Side chains at the interface of a nanobody and a truncated hemoglobin

Picture an aspartate on the face of a helix, with more acidic side chains one turn before it and one turn after. It belongs to our target, a bacterial group 1 truncated hemoglobin. We follow a ranked series of nanobody variants against this protein, comparing each with the best design so far. Every structure and binding outcome here is a computer prediction, and none comes from a laboratory measurement.

Here is the target: MSKLFEKIGGRDAVNAAVDVFYNRVLADTRIKHFFEGIDMAAQRRKQIMFLTYAFGGPNTYDGKGMREAHEALVAQGLSDEHFDAVVENLGATLQELGVADELIQEAAAIAESTRLDVLLK

And here is the starting nanobody: QVQLQESGGGLVQAGGSLRLSCTTSGFIFGFFAMSWFRQAPGEEREFVGAISYSGGGTDYADSVKGRFTISRDNAKNTFYLQMNSLKTEDTAVYYCARSYLFYDPDGPDVWGQGTQVTVSS

Backbone model:
Amino acid sequence: MSKLFEKIGGRDAVNAAVDVFYNRVLADTRIKHFFEGIDMAAQRRKQIMFLTYAFGGPNTYDGKGMREAHEALVAQGLSDEHFDAVVENLGATLQELGVADELIQEAAAIAESTRLDVLLK
Amino acid sequence: QVQLQESGGGLVQAGGSLRLSCTTSGFIFGFFAMSWFRQAPGEEREFVGAISYSGGGTDYADSVKGRFTISRDNAKNTFYLQMNSLKTEDTAVYYCARSYLFYDPDGPDVWGQGTQVTVSS
């Protein structure tokens, strides 16, 4: 278990962040259409897994699974601008929850590491 | 402490070009969007354009589309506004600004001091 995960608040922080993050994404006109009309329970589970990983949690990264999960979205036009918007919303979520800027940068860097798999590059 | 400093303002003839720079003094680079605003005397501050943290997405006010281009060099912590085909109505003080999310009504969290651009006929 990484020091980032402990410092950011562990599982409680993930649970607090997922609902704030989802609300922000649904309000972001750049990206909300990639999240609308989806099974909400399944979507929430995916966001919990992603946030746990970005927070330095104990889960294992699955690059092949990440690529497969985003094939349809990339076919619908998911690109760098949308990935950027998601990471921006992650940063804003953590700032709203009072996370220190240093920790936000660490989480954002972990999220950034998934770009090539998410965008099938 | 993050600070923003604009440069490159001045007097230019209508139809001319000018490039503004905005340098940030950040020792720890954050994942922030960057925007340009302008304010003419007696007017409210007006959005000019924005760029996402990686440069993957941009947005511009209708009044400047096709004439102005925003870019960033993250290795230098520097943002640019290239202004072409300048008009007298572009005369204003131009501000660079930083935020986590450029579409969010929370708006910029750090502002520059501004640089004067004067377009003569």

Residues are numbered straight along each chain, without an antibody numbering scheme. All swaps are in the nanobody, whose binding loops are CDR1, CDR2 and CDR3. At the outset, the model cannot place it reliably on the target.

1. We begin in CDR2 with Y53V, which ranks worse than the start. A large aromatic side chain becomes a small branched one, but neither design settles into a trustworthy position, so we have no contacts to explain the result.

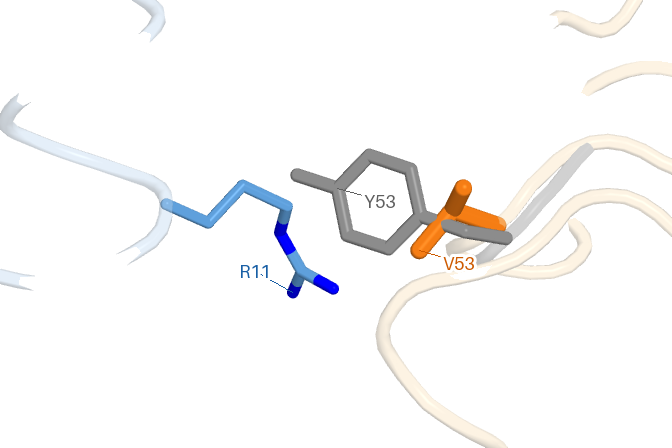
Y53V near target Arg11, with the old binder overlaid on the new pose, the old side chain in gray, the new one in orange and the target residue in blue. Dashes in these pictures mark polar contacts in a single prediction; the discussion ignores those that don't recur across predictions.

2. At the same position, Y53W is computed to be unfavorable. Tryptophan keeps the aromatic character, adds bulk and lacks the hydroxyl. The placement remains uncertain, so we can say only that tyrosine outranks both a smaller and a larger residue.

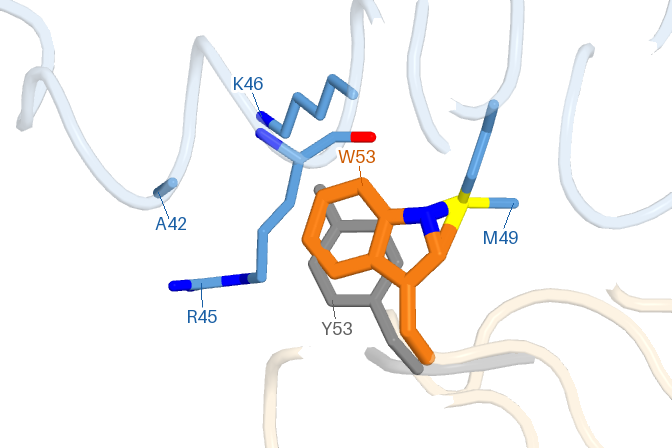
Y53W with target Ala42, Arg45, Lys46 and Met49, the old binder overlaid on the new pose.

3. Over in CDR3 we have Y103F, and predicted affinity falls. Only a hydroxyl is removed, but without a dependable structure we cannot say what it might touch.

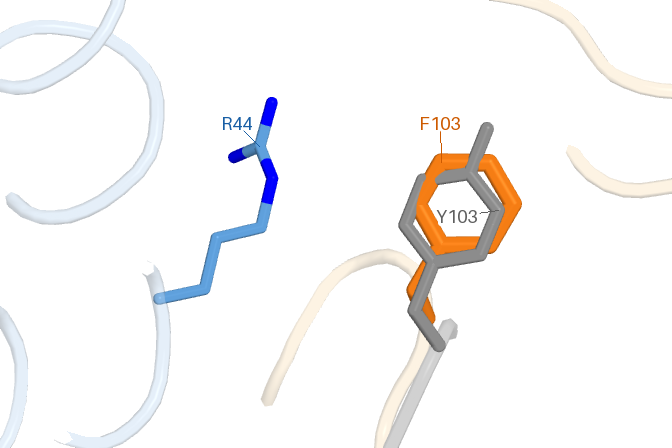
Y103F beside target Arg44, the old binder overlaid on the new pose.

4. F31W enlarges an aromatic side chain in CDR1, and it ranks worse. Again there are no reliable contacts to interpret, and the start remains the best design so far.

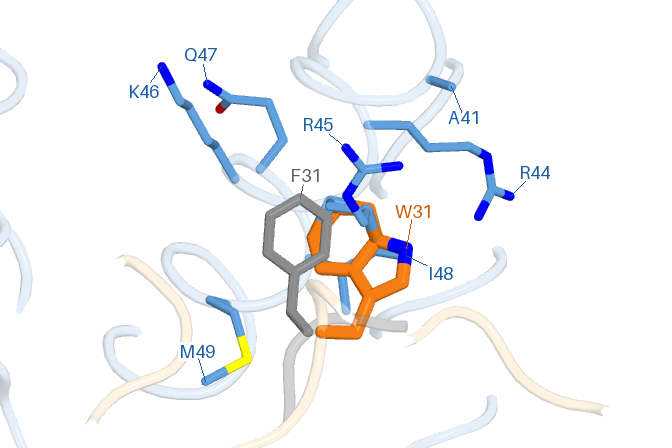
F31W with target Ala41 and Arg44 through Met49, the old binder overlaid on the new pose.

5. Now take L101Q, in CDR3. Predicted affinity rises sharply, and the nanobody has a well-defined position. Its Gln101 hydrogen-bonds to target Arg24, Asp28 and Asn89 and rests against Glu88. An amide can both donate and accept hydrogen bonds, which probably suits this polar patch much better than leucine's hydrocarbon does. We carry the swap forward.

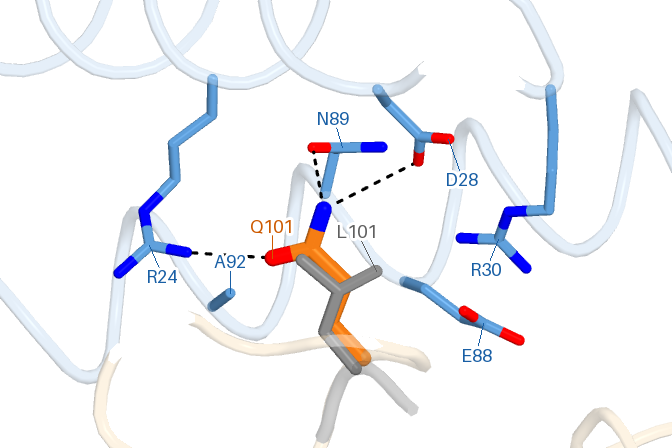
L101Q among target Arg24, Asp28, Arg30, Glu88, Asn89 and Ala92.

6. S52K, in CDR2, is predicted to destabilize the complex severely. The binder's Ser52 sits against target Asp84 and hydrogen-bonds to it, whereas the lysine variant has no reliable placement. You might expect a positive charge to suit an aspartate, but lysine is probably too long for a space that serine already spans.

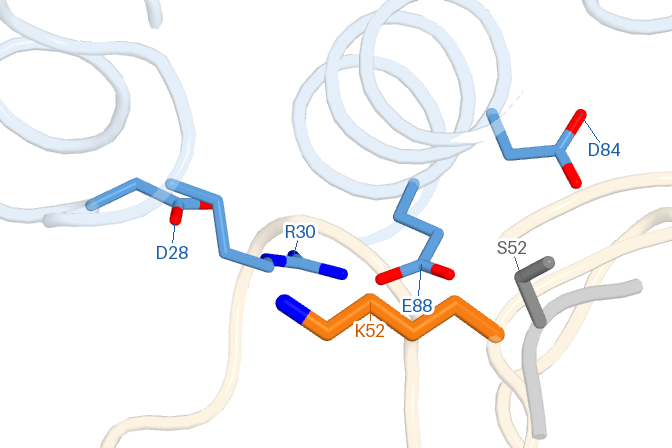
S52K overlaid on the earlier pose, with target Asp28, Arg30, Asp84 and Glu88.

7. With Y103N, the nanobody is far less likely to bind, by the model. Its Tyr103 lies against target Arg30, and with asparagine the whole arrangement becomes uncertain. Aromatic rings often pack well on arginine, and that contact may matter in the loop as it stands here.

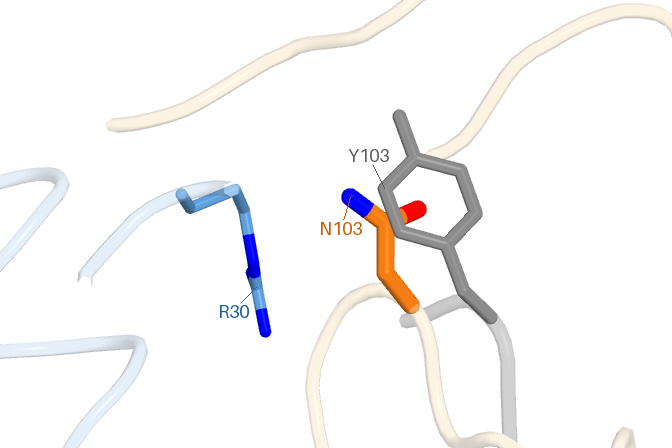
Y103N overlaid on the earlier pose, beside target Arg30.

8. G57H, in CDR2, ranks far worse. The binder's Gly57 only grazes target Glu81 and Asp84, yet with histidine the model loses confidence in the complex. The ring may crowd the interface, or the loop may need a backbone shape that glycine adopts easily.

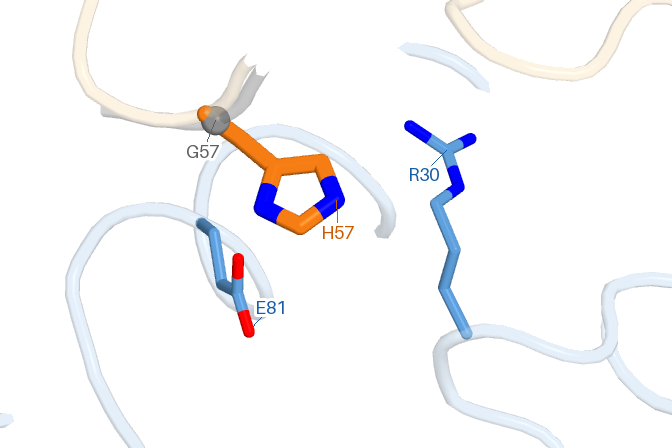
G57H overlaid on the earlier pose, with target Arg30 and Glu81.

9. Back in CDR1, F31D is computed to be strongly unfavorable. The binder's Phe31 covers a helical surface formed by target Gln105, Ala108, Ala109 and Glu112, and the variant finds no convincing position. Aspartate likely covers the alanines poorly while bringing a negative charge close to the glutamate.

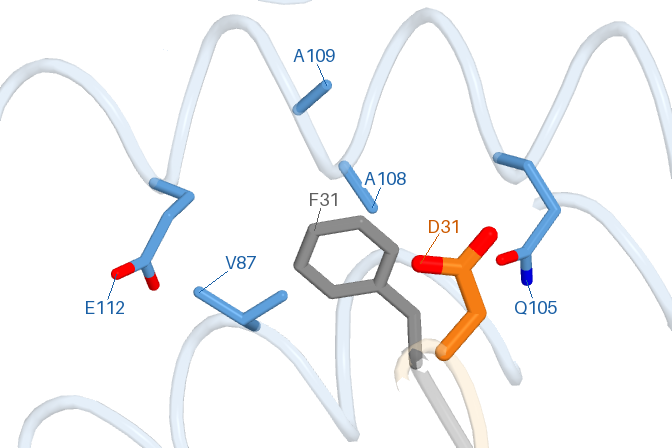
F31D overlaid on the earlier pose, with target Val87, Gln105, Ala108, Ala109 and Glu112.

10. This trial pairs G57F with R98S, and predicted affinity falls steeply. Beforehand, the binder's Gly57 brushes target Glu81 and Asp84, while Arg98 in CDR3 forms a salt bridge with target Asp101. Afterward, no placement is dependable. Added bulk and the missing charge are both plausible causes, and we cannot separate them.

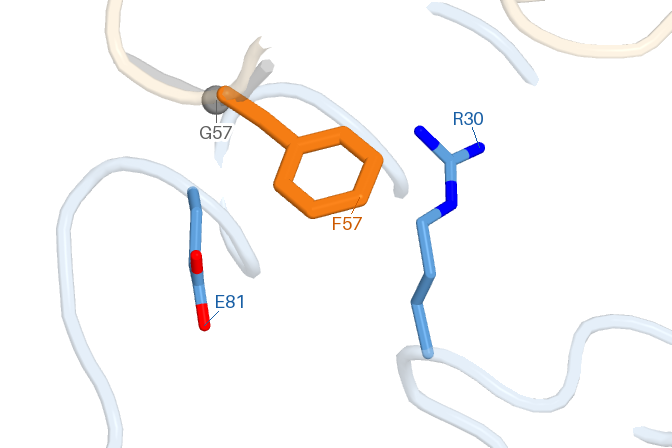
G57F with target Arg30 and Glu81.

11. Y100I, in CDR3, ranks far worse. The binder's Tyr100 nestles against target Gly91, Ala92, Gln95, Asp101 and Ile104, with hydrogen bonds to Asp101 and Gln105. Isoleucine touches only target Glu88, Gly91 and Ala92. Nearby, the binder's Gln101 loses its bond to target Asp28, and its Tyr103 comes off target Arg30. Tyrosine's reach and hydroxyl therefore seem to help seat the whole loop.

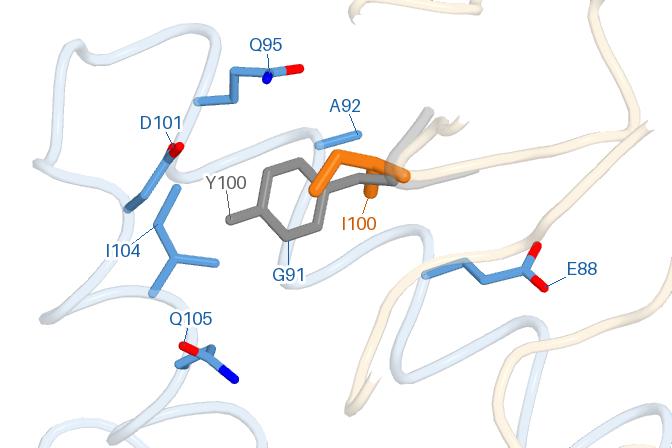
Y100I among target Glu88, Gly91, Ala92, Gln95, Asp101, Ile104 and Gln105.

12. G56S, in CDR2, is predicted to stabilize the complex. The binder's Gly56 offers just a backbone hydrogen bond to target Asp84. Serine also bonds to Asp84, and in addition it leans on target Asp80 and hydrogen-bonds to the backbone of Asp80 and Glu81. A small hydroxyl side chain appears well matched to this acidic stretch of helix. Ser56 joins Gln101 in the best design so far.

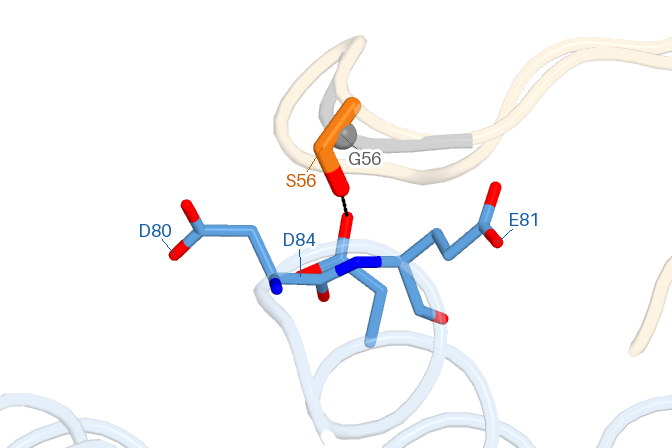
G56S with target Asp80, Glu81 and Asp84.

13. F102A and Y103N come together in CDR3, and the pair ranks better. The binder's Ala102 gives up phenylalanine's packing against target Arg30 and Glu88 but keeps the backbone hydrogen bond to Glu88. Its Asn103 still lies against target Arg30 and adds hydrogen bonds to Asp28 and Arg30, while its Gln101 loses the bond to target Asn89. Recall that Y103N alone ranks far worse in trial 7. Perhaps a smaller neighbor lets asparagine reach its partners, but Ser56 is also present now, and neither swap can take the credit alone. Both go forward.

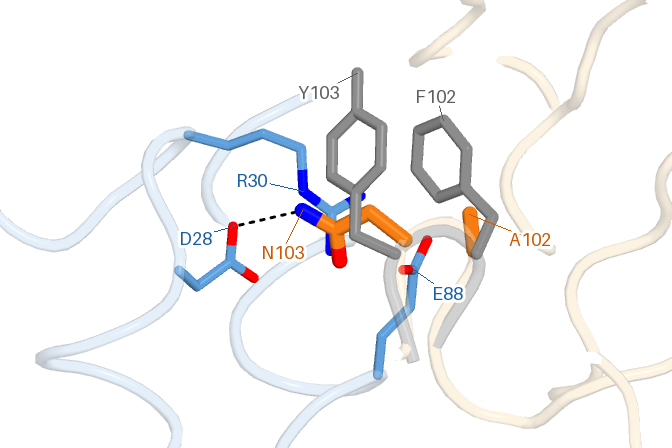
F102A and Y103N with target Asp28, Arg30 and Glu88.

14. N103F makes binding less likely, by the model. Phenylalanine keeps contact with target Arg30 but cannot make asparagine's hydrogen bonds to Asp28 and Arg30. The binder's Gln101 regains its bond to target Asn89, apparently without making up the difference. With alanine next door, polar contacts seem worth more here than a plain ring, and Asn103 stays.

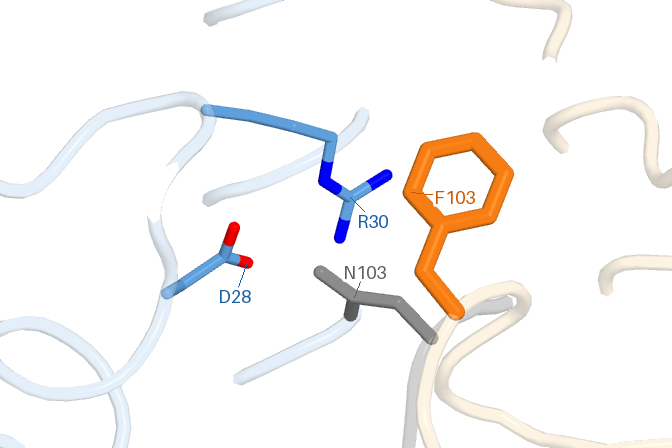
N103F with target Asp28 and Arg30.

15. S54H and G55K, neighbors in CDR2, are together computed to be highly unfavorable. The binder's Ser54 hydrogen-bonds to target Asp84 through both backbone and side chain, and its Gly55 lightly touches the same aspartate. The variant cannot be placed with confidence. This close-fitting turn may lack room for larger residues, though either swap could be responsible.

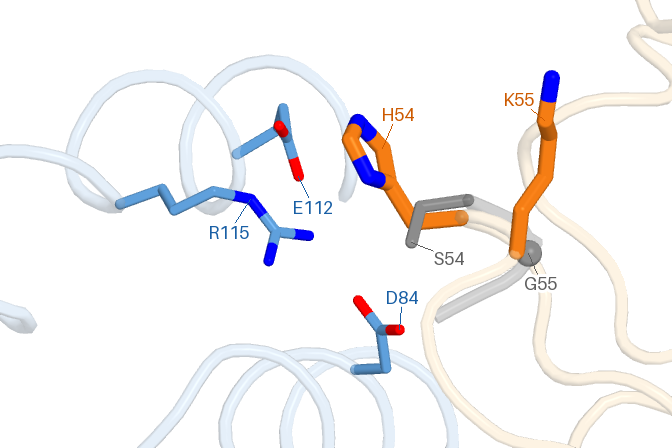
S54H and G55K with target Asp84, Glu112 and Arg115.

16. With Y53L, predicted affinity falls a long way. The binder's Tyr53 rests on target Asp84 and Val87 and hydrogen-bonds to Glu112 and Arg115, linking two helices. Leucine leaves the nanobody's position unresolved, plausibly because it has neither the flat ring nor the hydroxyl to make that link.

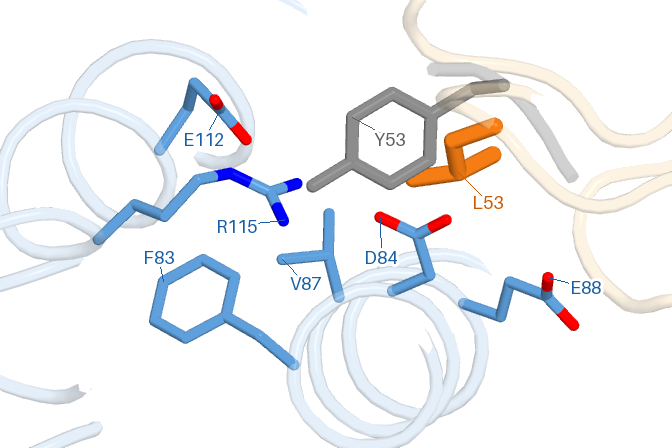
Y53L among target Phe83, Asp84, Val87, Glu88, Glu112 and Arg115.

17. A33Y, in CDR1, is predicted to destabilize the complex greatly. The binder's Ala33 just reaches target Glu88, and with tyrosine no dependable arrangement emerges. A light contact need not mean spare room, and the ring probably does not fit.

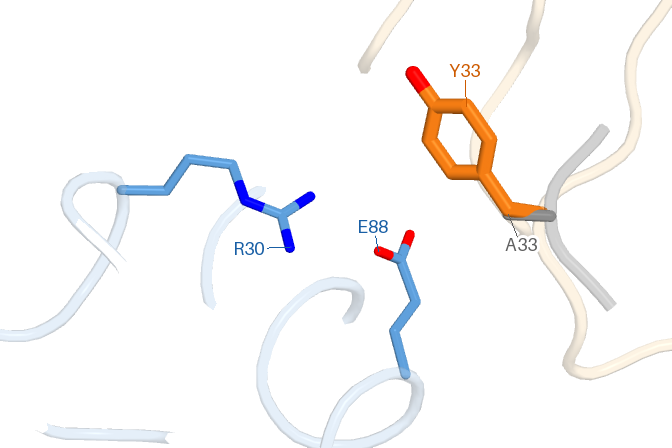
A33Y with target Arg30 and Glu88.

18. Next door, F32Y ranks about the same. The binder's Phe32 skims target Asp101 and Gln105, whereas tyrosine presses against Asp101 and hydrogen-bonds to it. The binder's Ile28 also gains packing and a backbone hydrogen bond with target Gln105. However, its Arg98 loses the salt bridge to target Asp101, and its Ser54 loses the backbone bond to target Asp84. Gains and losses appear to cancel, so Phe32 stays.

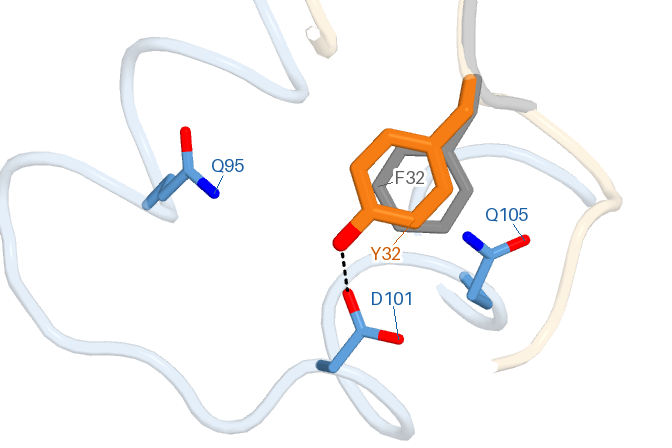
F32Y with target Gln95, Asp101 and Gln105.

The best design overall is the one from trial 13, carrying G56S, L101Q, F102A and Y103N. It ranks far better than the start, and the model is confident in its interface.

Here is its sequence: QVQLQESGGGLVQAGGSLRLSCTTSGFIFGFFAMSWFRQAPGEEREFVGAISYSGSGTDYADSVKGRFTISRDNAKNTFYLQMNSLKTEDTAVYYCARSYQANDPDGPDVWGQGTQVTVSS

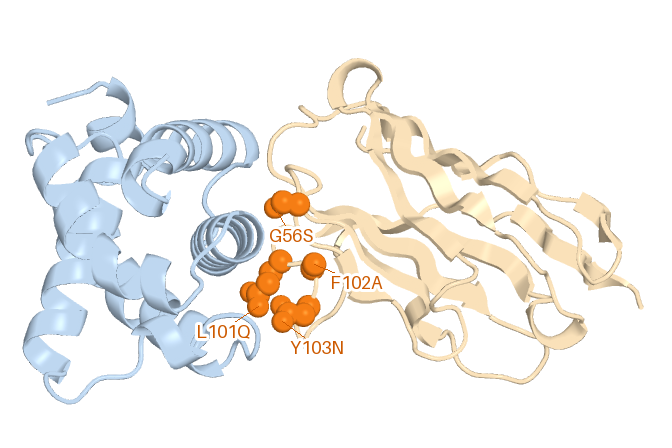
The whole final complex, with the target in pale blue, the binder in pale orange and the side chains that differ from the start as orange spheres.

So what does this target want from a binder? Around target Asp84, the predictions favor small hydrogen-bonding side chains, supplied by the binder's Ser52, Ser54 and Ser56. Along the helices they favor aromatic rings. The binder's Phe31 covers target Ala108 and Ala109, its Tyr53 reaches target Glu112 and Arg115, and its Tyr100 extends to target Asp101 and Gln105.

At the polar patch of target Arg24, Asp28 and Arg30, the predictions favor amides: glutamine at binder position 101, and asparagine at 103 in the company of Ala102 and Ser56. The modelled interface also has salt bridges from binder Arg98 to target Asp101 and from binder Asp104 to target Arg24, plus a hydrogen bond from binder Asp109 to target Gln95, though no trial tests these alone.

As for what to avoid in the binder, the predictions disfavor bulky residues at 33, 52 and 57, enlarging 54 and 55 together, a negative charge at 31, leucine at 101, and aliphatic replacements for Tyr53 or Tyr100. They favor keeping residues small where the loops run close to the target, keeping the rings that lie along its helices, and meeting its charged patches with side chains that can hydrogen-bond.